A phenylalanine, lying in a loop with tryptophan and isoleucine side chains nearby, marks this site on a bacterial cupin domain-containing protein. The binder was a nanobody of 122 residues.

Target sequence: MKTAHLDDMIKGWFVGAFSPTALISDACEVAVKRYKAGDREASHYHRVATEVTLILEGTVRMAGKEWGAGDIVVLEPGDITDFEALTDAVNVVVKTPSVPNDKFLTGV

Starting nanobody: EVQLVESGGGLVQPGGSLTLSCAASGSTYTFEGMAWYRQAPGKKRELVAGIDDGGKTHYMDSVKGRFTISRDNAKNSVYLQMNSLRAEDTAVYYCAATYDLPTWNEGWMAYWGQGTLVTVSS

Structure prediction before any mutation:
Amino acid sequence: MKTAHLDDMIKGWFVGAFSPTALISDACEVAVKRYKAGDREASHYHRVATEVTLILEGTVRMAGKEWGAGDIVVLEPGDITDFEALTDAVNVVVKTPSVPNDKFLTGV
Amino acid sequence: EVQLVESGGGLVQPGGSLTLSCAASGSTYTFEGMAWYRQAPGKKRELVAGIDDGGKTHYMDSVKGRFTISRDNAKNSVYLQMNSLRAEDTAVYYCAATYDLPTWNEGWMAYWGQGTLVTVSS
Repeated sequence: MKTAHLDDMIKGWFVGAFSPTALISDACEVAVKRYKAGDREASHYHRVATEVTLILEGTVRMAGKEWGAGDIVVLEPGDITDFEALTDAVNVVVKTPSVPNDKFLTGV
Repeated sequence: EVQLVESGGGLVQPGGSLTLSCAASGSTYTFEGMAWYRQAPGKKRELVAGIDDGGKTHYMDSVKGRFTISRDNAKNSVYLQMNSLRAEDTAVYYCAATYDLPTWNEGWMAYWGQGTLVTVSS
């Protein structure tokens, strides 16, 4: 049995093709991400990975819409989104596969 | 285009100190991660230290307590203070940066400088 703590993970990412993680794997990346109201992430897309975001708590803006608890947003390769936490929020994120250098900023 | 340029390398005696600097140009966003790597002759390139945009740091064991990484998010610059230098620290030092997850794995770093040589010799 192995154990880890989320606070020791890189930006909440506890599975992926990197270290430290609870499981090193190139099959997917998994994170729990905590946001404070007003937190933002730049507009971007992925070329290879599909990103699944579950809004566990709070309200966020992604891809021009607001999403609340229980909503799941799936971004396929090429789908563009930014991010804004409208309240304090908790997201669960899965990306598959775990691929380096797959994040491309837009709107610069 | 993003470009990284290192400076501050040179010849130093064992026990001496150097400060490496890395300046970014062509970048409009703060990098998620910045790092220093080094490559000694005949060796693989290896991580020396990394720092994320929140200031969280990571060091290879052999440099802990001797090297300090820091950054200026407004300038997208990163620095490496190297104290108590040893002959085994002799290498070309590379600045690296990413807008992706700061994993400190070499393959996750998207931008690289050309390197600056540090020689530690009596």

Every structure and every verdict on binding here came from prediction, and none was measured. Numbering runs sequentially along each chain, without an antibody scheme. Each step changed the parent, meaning the best nanobody so far.

## Step 1: Position 32

The change was Glu32 to Trp in CDR1, where the glutamate formed a salt bridge with target Lys11. Predicted affinity was compromised. The variant could not be placed reliably, but losing the charge partner of Lys11 was a plausible cause.

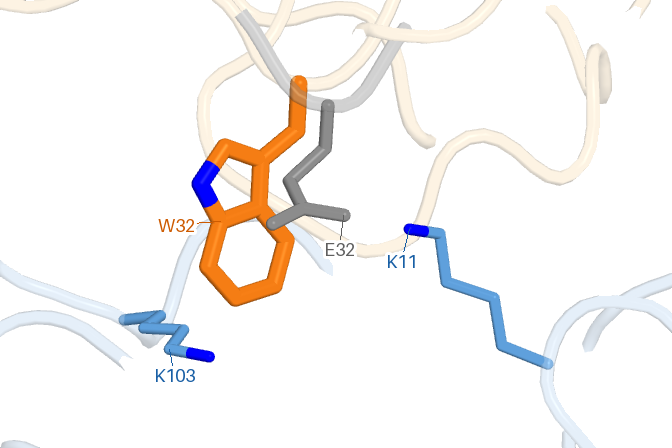
Glu32 to Trp, with the old side chain gray, the new one orange, and target Lys11 and Lys103 blue. In every panel, a dashed line is a polar contact in that particular model; the discussion ignores those that don't recur across predictions.

## Step 2: Position 103

Thr103 to Leu replaced a CDR3 residue resting on target Ile10 and Phe18. With this change, modelled binding went down. No dependable pose emerged; leucine may have been too bulky, despite its hydrophobic neighbours.

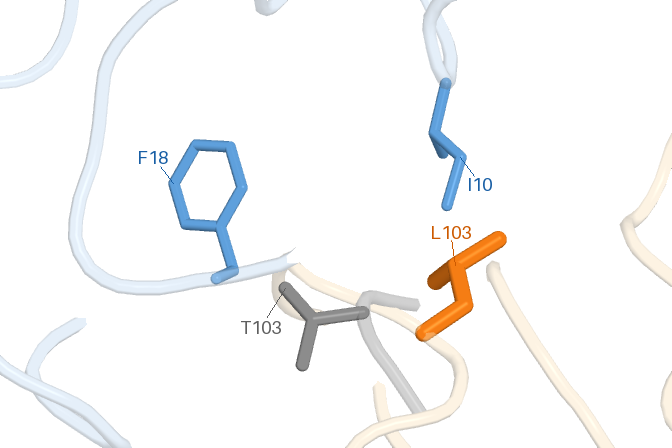
Thr103 to Leu, with target Ile10 and Phe18.

## Step 3: Positions 100 and 101

Asp100 to Thr and Leu101 to Asn came together in CDR3. The aspartate hydrogen-bonded to the backbone of target Asn101, while the leucine lay against target Ile10, Lys11, Trp13 and Phe18. In this variant, predicted recognition was far poorer, and the pose was uncertain. A polar amide probably suited that greasy patch badly, though either change could have been responsible.

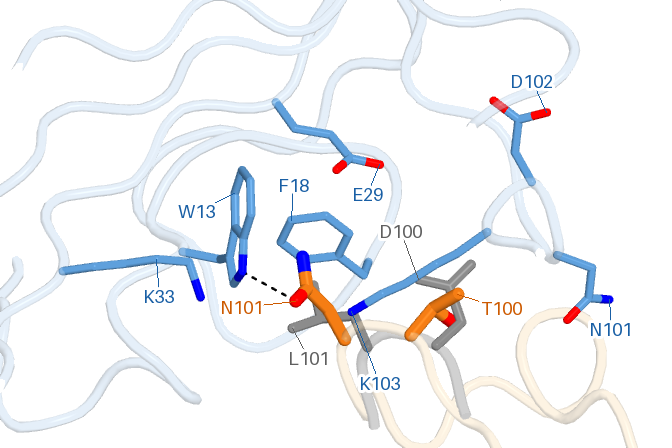
Asp100 to Thr and Leu101 to Asn, with target residues including Trp13, Phe18 and Asn101.

## Step 4: Position 109

Met109 to Ser shortened a CDR3 side chain that only grazed target Asn101. The change undermined the computed interaction and left no trustworthy pose. So slight a contact did not explain the loss.

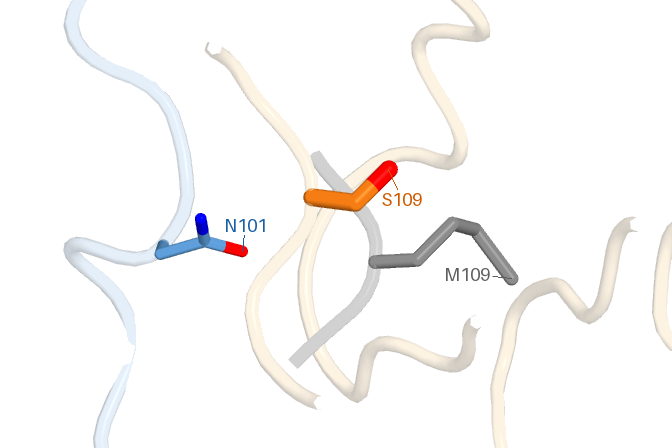
Met109 to Ser, with target Asn101.

## Step 5: Position 109

Met109 to Thr altered the same marginal contact with target Asn101. Predicted affinity was essentially unaltered, and the parent kept methionine. Threonine also brushed Asn101, while binder Asp52 and Trp108 gained packing against target Lys11 and Ala17, respectively. Its extra methyl group may have preserved local packing that serine could not.

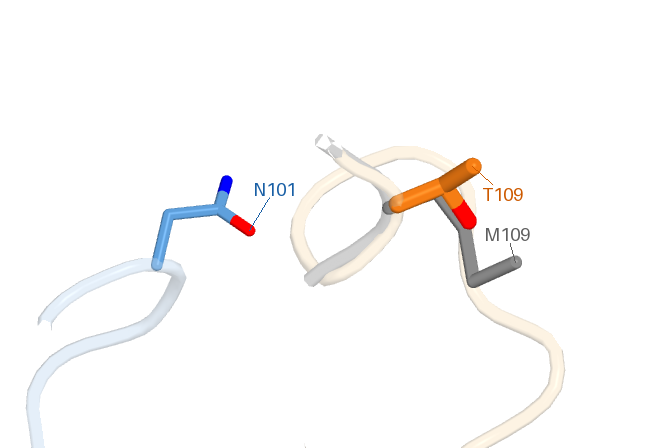
Met109 to Thr, with target Asn101.

## Step 6: Position 103

Thr103 to Arg put a long, charged side chain where threonine met target Ile10 and Phe18. Expected binding went down, with no reliable pose. Since leucine had also fared worse, the position seemed to prefer something small.

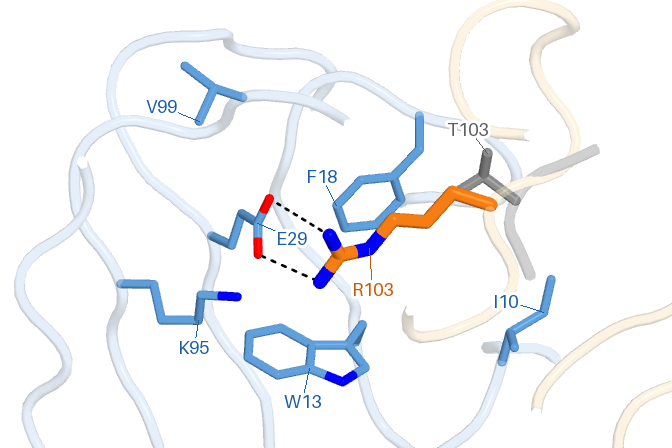
Thr103 to Arg, with target residues including Ile10, Phe18 and Glu29.

## Step 7: Positions 54 and 109

Gly54 to Asp in CDR2 accompanied Met109 to Leu. The glycine had no consistent target contact, and the methionine skimmed target Asn101. Predicted recognition was better in this variant, which became the parent.

Asp54 formed a salt bridge with target Lys11, whereas Leu109 made no lasting contact. Binder Asp52 also settled against Lys11, binder Lys56 hydrogen-bonded to the backbone of target Asp7, and binder Trp108 packed against target Ala17. A second CDR2 salt bridge to the lysine, beside that of Asp53, was an attractive explanation, but neither change was tested alone.

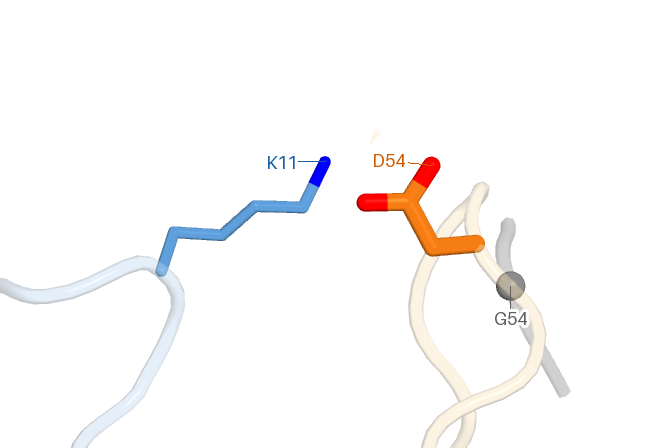
Gly54 to Asp, with target Lys11.

## Step 8: Position 98

Thr98 to Asp changed a CDR3 residue that scarcely reached target Asn101. It greatly reinforced the modelled interaction and was carried forward.

Asp98 itself still hardly touched the target, but contacts shifted elsewhere. Binder Asn105 gained a hydrogen bond to target Ser19, and binder Glu32 traded its salt bridge with target Lys11 for packing. Target Ile10 gained contact with binder Leu101 and lost it with Pro102, while binder Asp100 gave up its bond to the backbone of target Asn101. The benefit was probably indirect, through a reseating of CDR3.

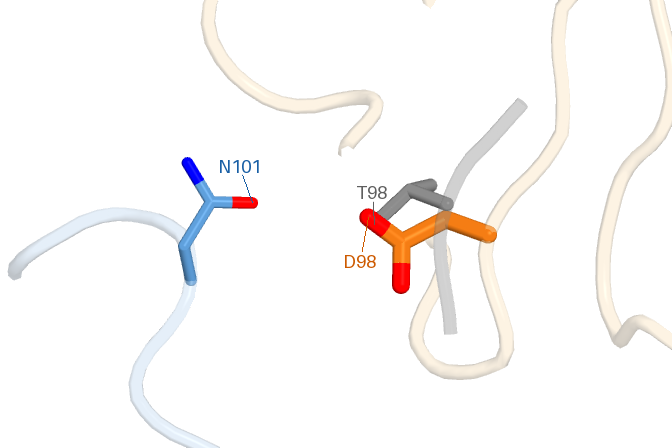
Thr98 to Asp, with target Asn101.

## Step 9: Position 102

Pro102 to Gly removed a CDR3 ring that now lay on target Trp13 and Phe18. Predicted affinity suffered. Glycine made only glancing contact with target Ile10, so lost packing on the aromatic rings, perhaps with a floppier loop, was the likely cost.

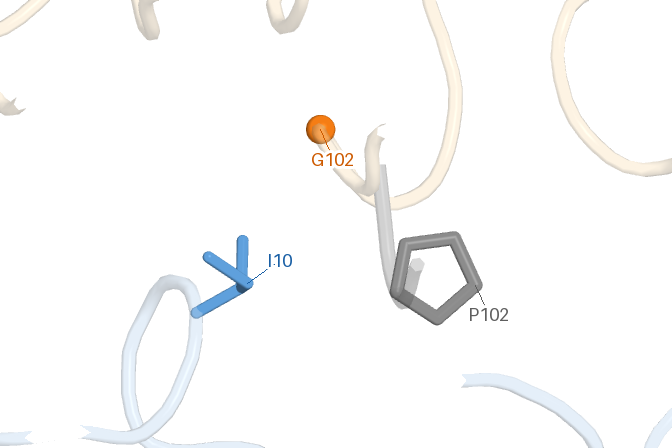
Pro102 to Gly, with the old binder laid onto the new pose beside target Ile10.

## Step 10: Position 109

Leu109 to Arg introduced a charge where the parent's leucine lightly touched target Asn101. Computed binding fell sharply, and no pose was convincing. With methionine, threonine and leucine accommodated but serine and arginine disfavored, the position seemed to need some uncharged bulk, perhaps to support the loop.

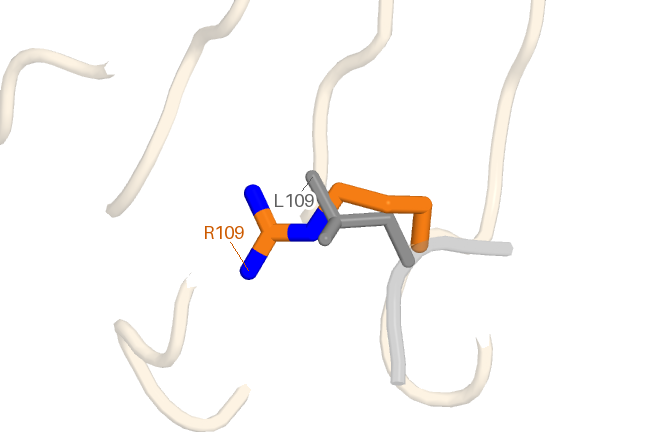
Leu109 to Arg, with no target residue close enough to be drawn.

## Step 11: Position 108

Trp108 to Met replaced a CDR3 residue that hydrogen-bonded to the backbone of target Ala17 and packed against Ala17, Phe18, Glu29, Val99 and Pro100. The variant's predicted recognition was far poorer. Its placement was unresolved, but methionine presumably could replace neither the broad indole face nor its hydrogen bond.

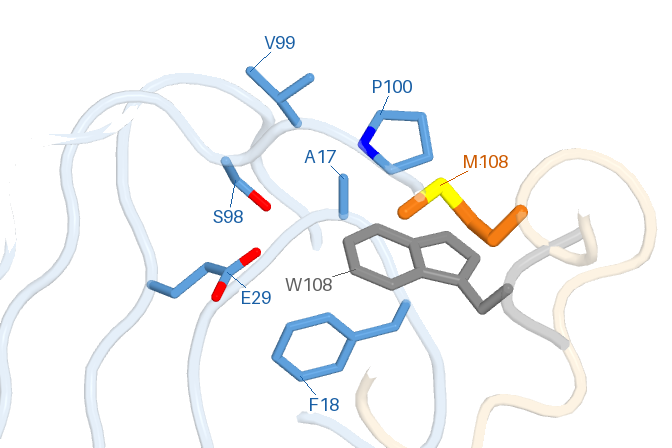
Trp108 to Met, with target residues including Ala17, Phe18, Val99 and Pro100.

## Step 12: Positions 100 and 105

Asp100 to Pro was paired with Asn105 to Gln in CDR3. The aspartate by now formed a salt bridge with target Lys95 and leaned on target Lys103; the asparagine bonded to target Ser19. Together the changes severely undermined the predicted interaction.

Proline kept the Lys103 contact without the salt bridge, and glutamine reached target Phe18 and the Ser19 backbone. Binder Tyr99 gained contacts with target Glu41, Ala42 and Lys103, but binder Gly107 lost its backbone hydrogen bond to target Asn101. The missing charge or a constrained backbone may have outweighed the gains, although the two changes were not separated.

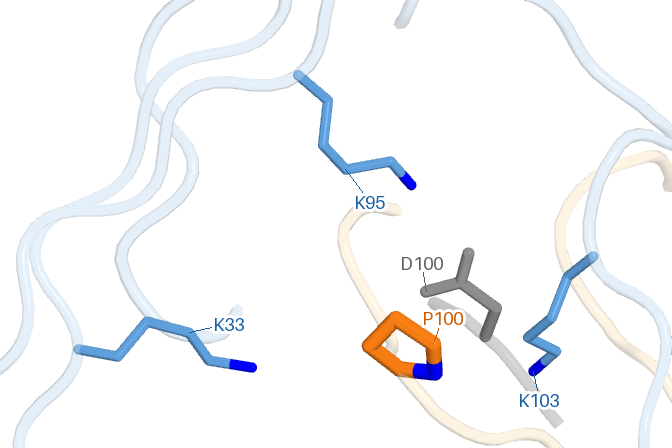
Asp100 to Pro, with target Lys33, Lys95 and Lys103.

## Step 13: Position 102

Pro102 to Ile offered target Trp13 and Phe18 a branched side chain in place of the ring. Modelled affinity was about the same, and proline stayed. Isoleucine covered both aromatics, suggesting that packing mattered more here than proline's rigidity.

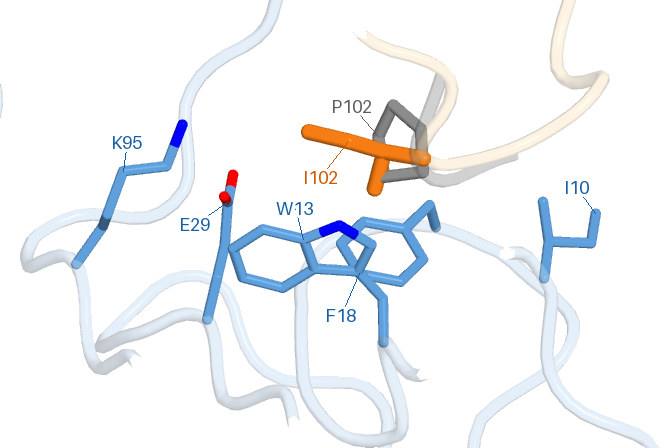
Pro102 to Ile, with target residues including Trp13 and Phe18.

## Step 14: Positions 56 and 108

Lys56 to Trp in CDR2 came with Trp108 to Tyr. The lysine bonded to the backbone of target Asp7, and the tryptophan sat among target Ala17, Phe18, Glu29, Val99 and Pro100. With both changes, predicted binding dropped steeply, leaving no credible pose. This fitted a need for tryptophan at 108, though the change at 56 may have contributed.

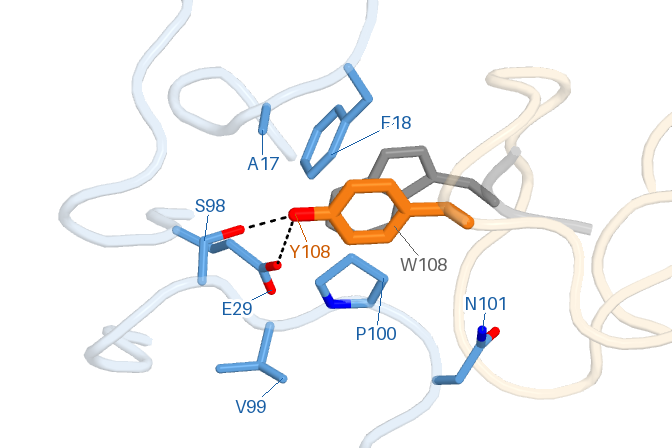
Trp108 to Tyr, with target residues including Ala17, Phe18, Val99 and Pro100.

## Step 15: Positions 103 and 105

Thr103 to Met and Asn105 to Leu replaced two hydrogen-bonding partners of target Ser19; the threonine bound its backbone and also touched target Phe18. Computed recognition was far poorer, and the pose was doubtful. Neither new side chain could readily supply those bonds, which may explain the result without assigning it to either one.

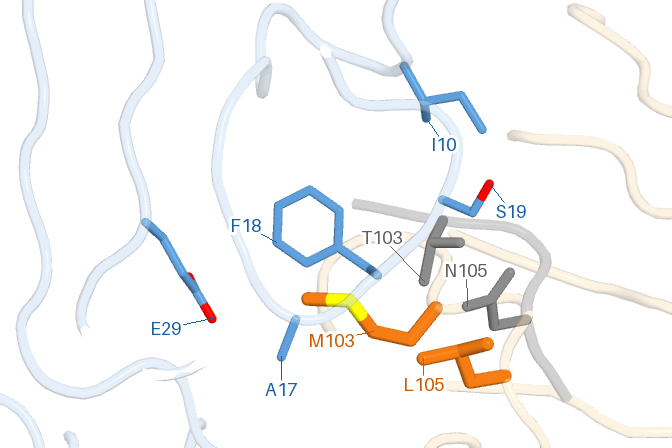
Thr103 to Met and Asn105 to Leu, with target residues including Phe18 and Ser19.

## Step 16: Position 109

Leu109 to Phe enlarged the side chain at the fringe of target Asn101. The change left the predicted interaction largely undisturbed, and leucine was retained. Phenylalanine remained peripheral, although binder Asn105 lost its bond to target Ser19. Uncharged bulk again appeared sufficient.

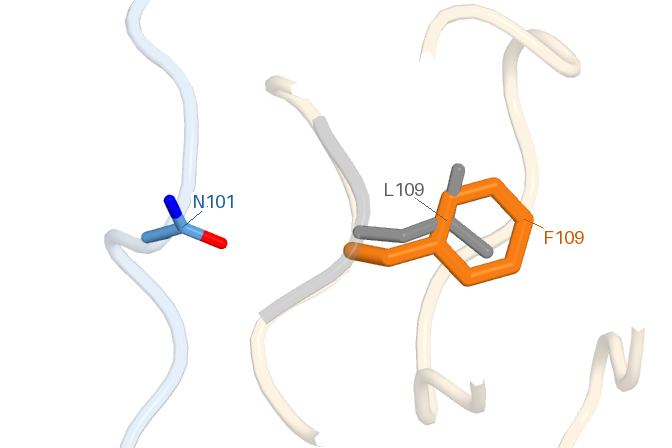
Leu109 to Phe, with target Asn101.

## Step 17: Positions 28 and 53

Thr28 to Gln in CDR1 was combined with Asp53 to Arg in CDR2. The threonine grazed target Val108, and the aspartate formed a salt bridge with target Lys11. Predicted affinity was badly compromised.

Gln28 stayed marginal and Arg53 found no stable partner. Binder Glu32 recovered its bridge to Lys11, but binder Asp100 and Gly107 lost their bonds to target Lys95 and Asn101. Reversing a charge beside Lys11 seemed the likelier cause, though it was not isolated.

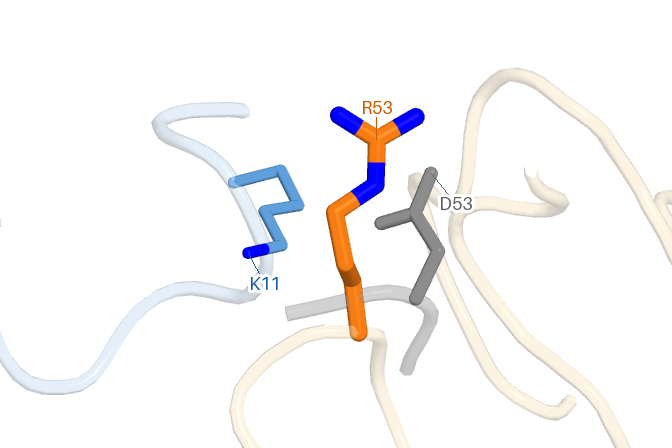
Asp53 to Arg, with target Lys11.

## Step 18: Position 102

Pro102 to Lys placed a flexible, charged side chain where proline lay against target Trp13 and Phe18. Modelled binding went up, and the change was kept.

Lysine preserved both aromatic contacts and added packing and a salt bridge with target Glu29, which binder Trp108 no longer packed against. Binder Asn105 also gained a bond to the backbone of target Ser19. The lysine's methylenes probably served as proline and isoleucine had, while its new charge pair outweighed repulsion from nearby target Lys95.

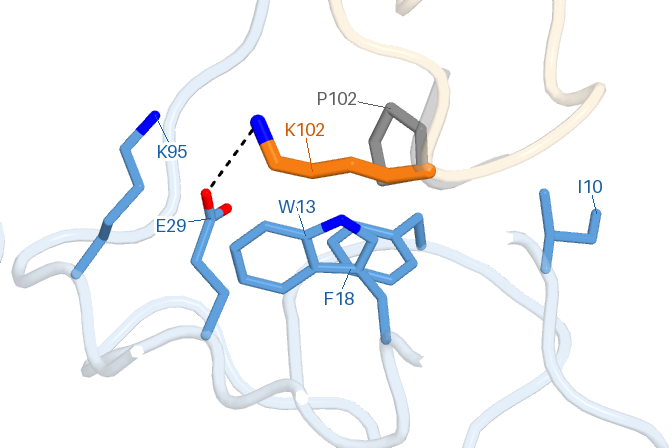
Pro102 to Lys, with target Ile10, Trp13, Phe18, Glu29 and Lys95.

## What the predictions favor

The best design carried Gly54 to Asp, Thr98 to Asp, Pro102 to Lys and Met109 to Leu. It had a confidently modelled interface and was predicted to bind far better than the start.

Final nanobody: EVQLVESGGGLVQPGGSLTLSCAASGSTYTFEGMAWYRQAPGKKRELVAGIDDDGKTHYMDSVKGRFTISRDNAKNSVYLQMNSLRAEDTAVYYCAADYDLKTWNEGWLAYWGQGTLVTVSS

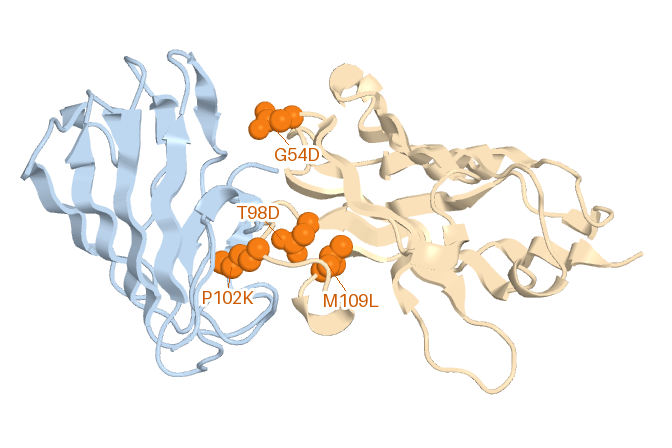
The final complex, with the target pale blue, the binder pale orange and the side chains that differ from the start as orange spheres.

The predictions favored a CDR3 that covered the target's hydrophobic patch, with binder Leu101 on Ile10 and binder Trp108 across Ala17, Phe18, Val99 and Pro100. Binder position 102 needed enough hydrocarbon to cover target Trp13 and Phe18, ideally with a positive tip for Glu29. Small polar side chains at binder 103 and 105 suited target Ser19.

Around that patch, they favored acids facing the target's lysines: binder Asp53 and Asp54 at Lys11, and binder Asp100 at Lys95, although that evidence came from paired changes. Aspartate at binder 98 was strongly favored despite little direct contact, while 109 accepted methionine, threonine, leucine or phenylalanine. The binder changes to avoid were replacing Trp108, removing acids near those lysines, enlarging Thr103, and putting glycine at 102 or serine or arginine at 109.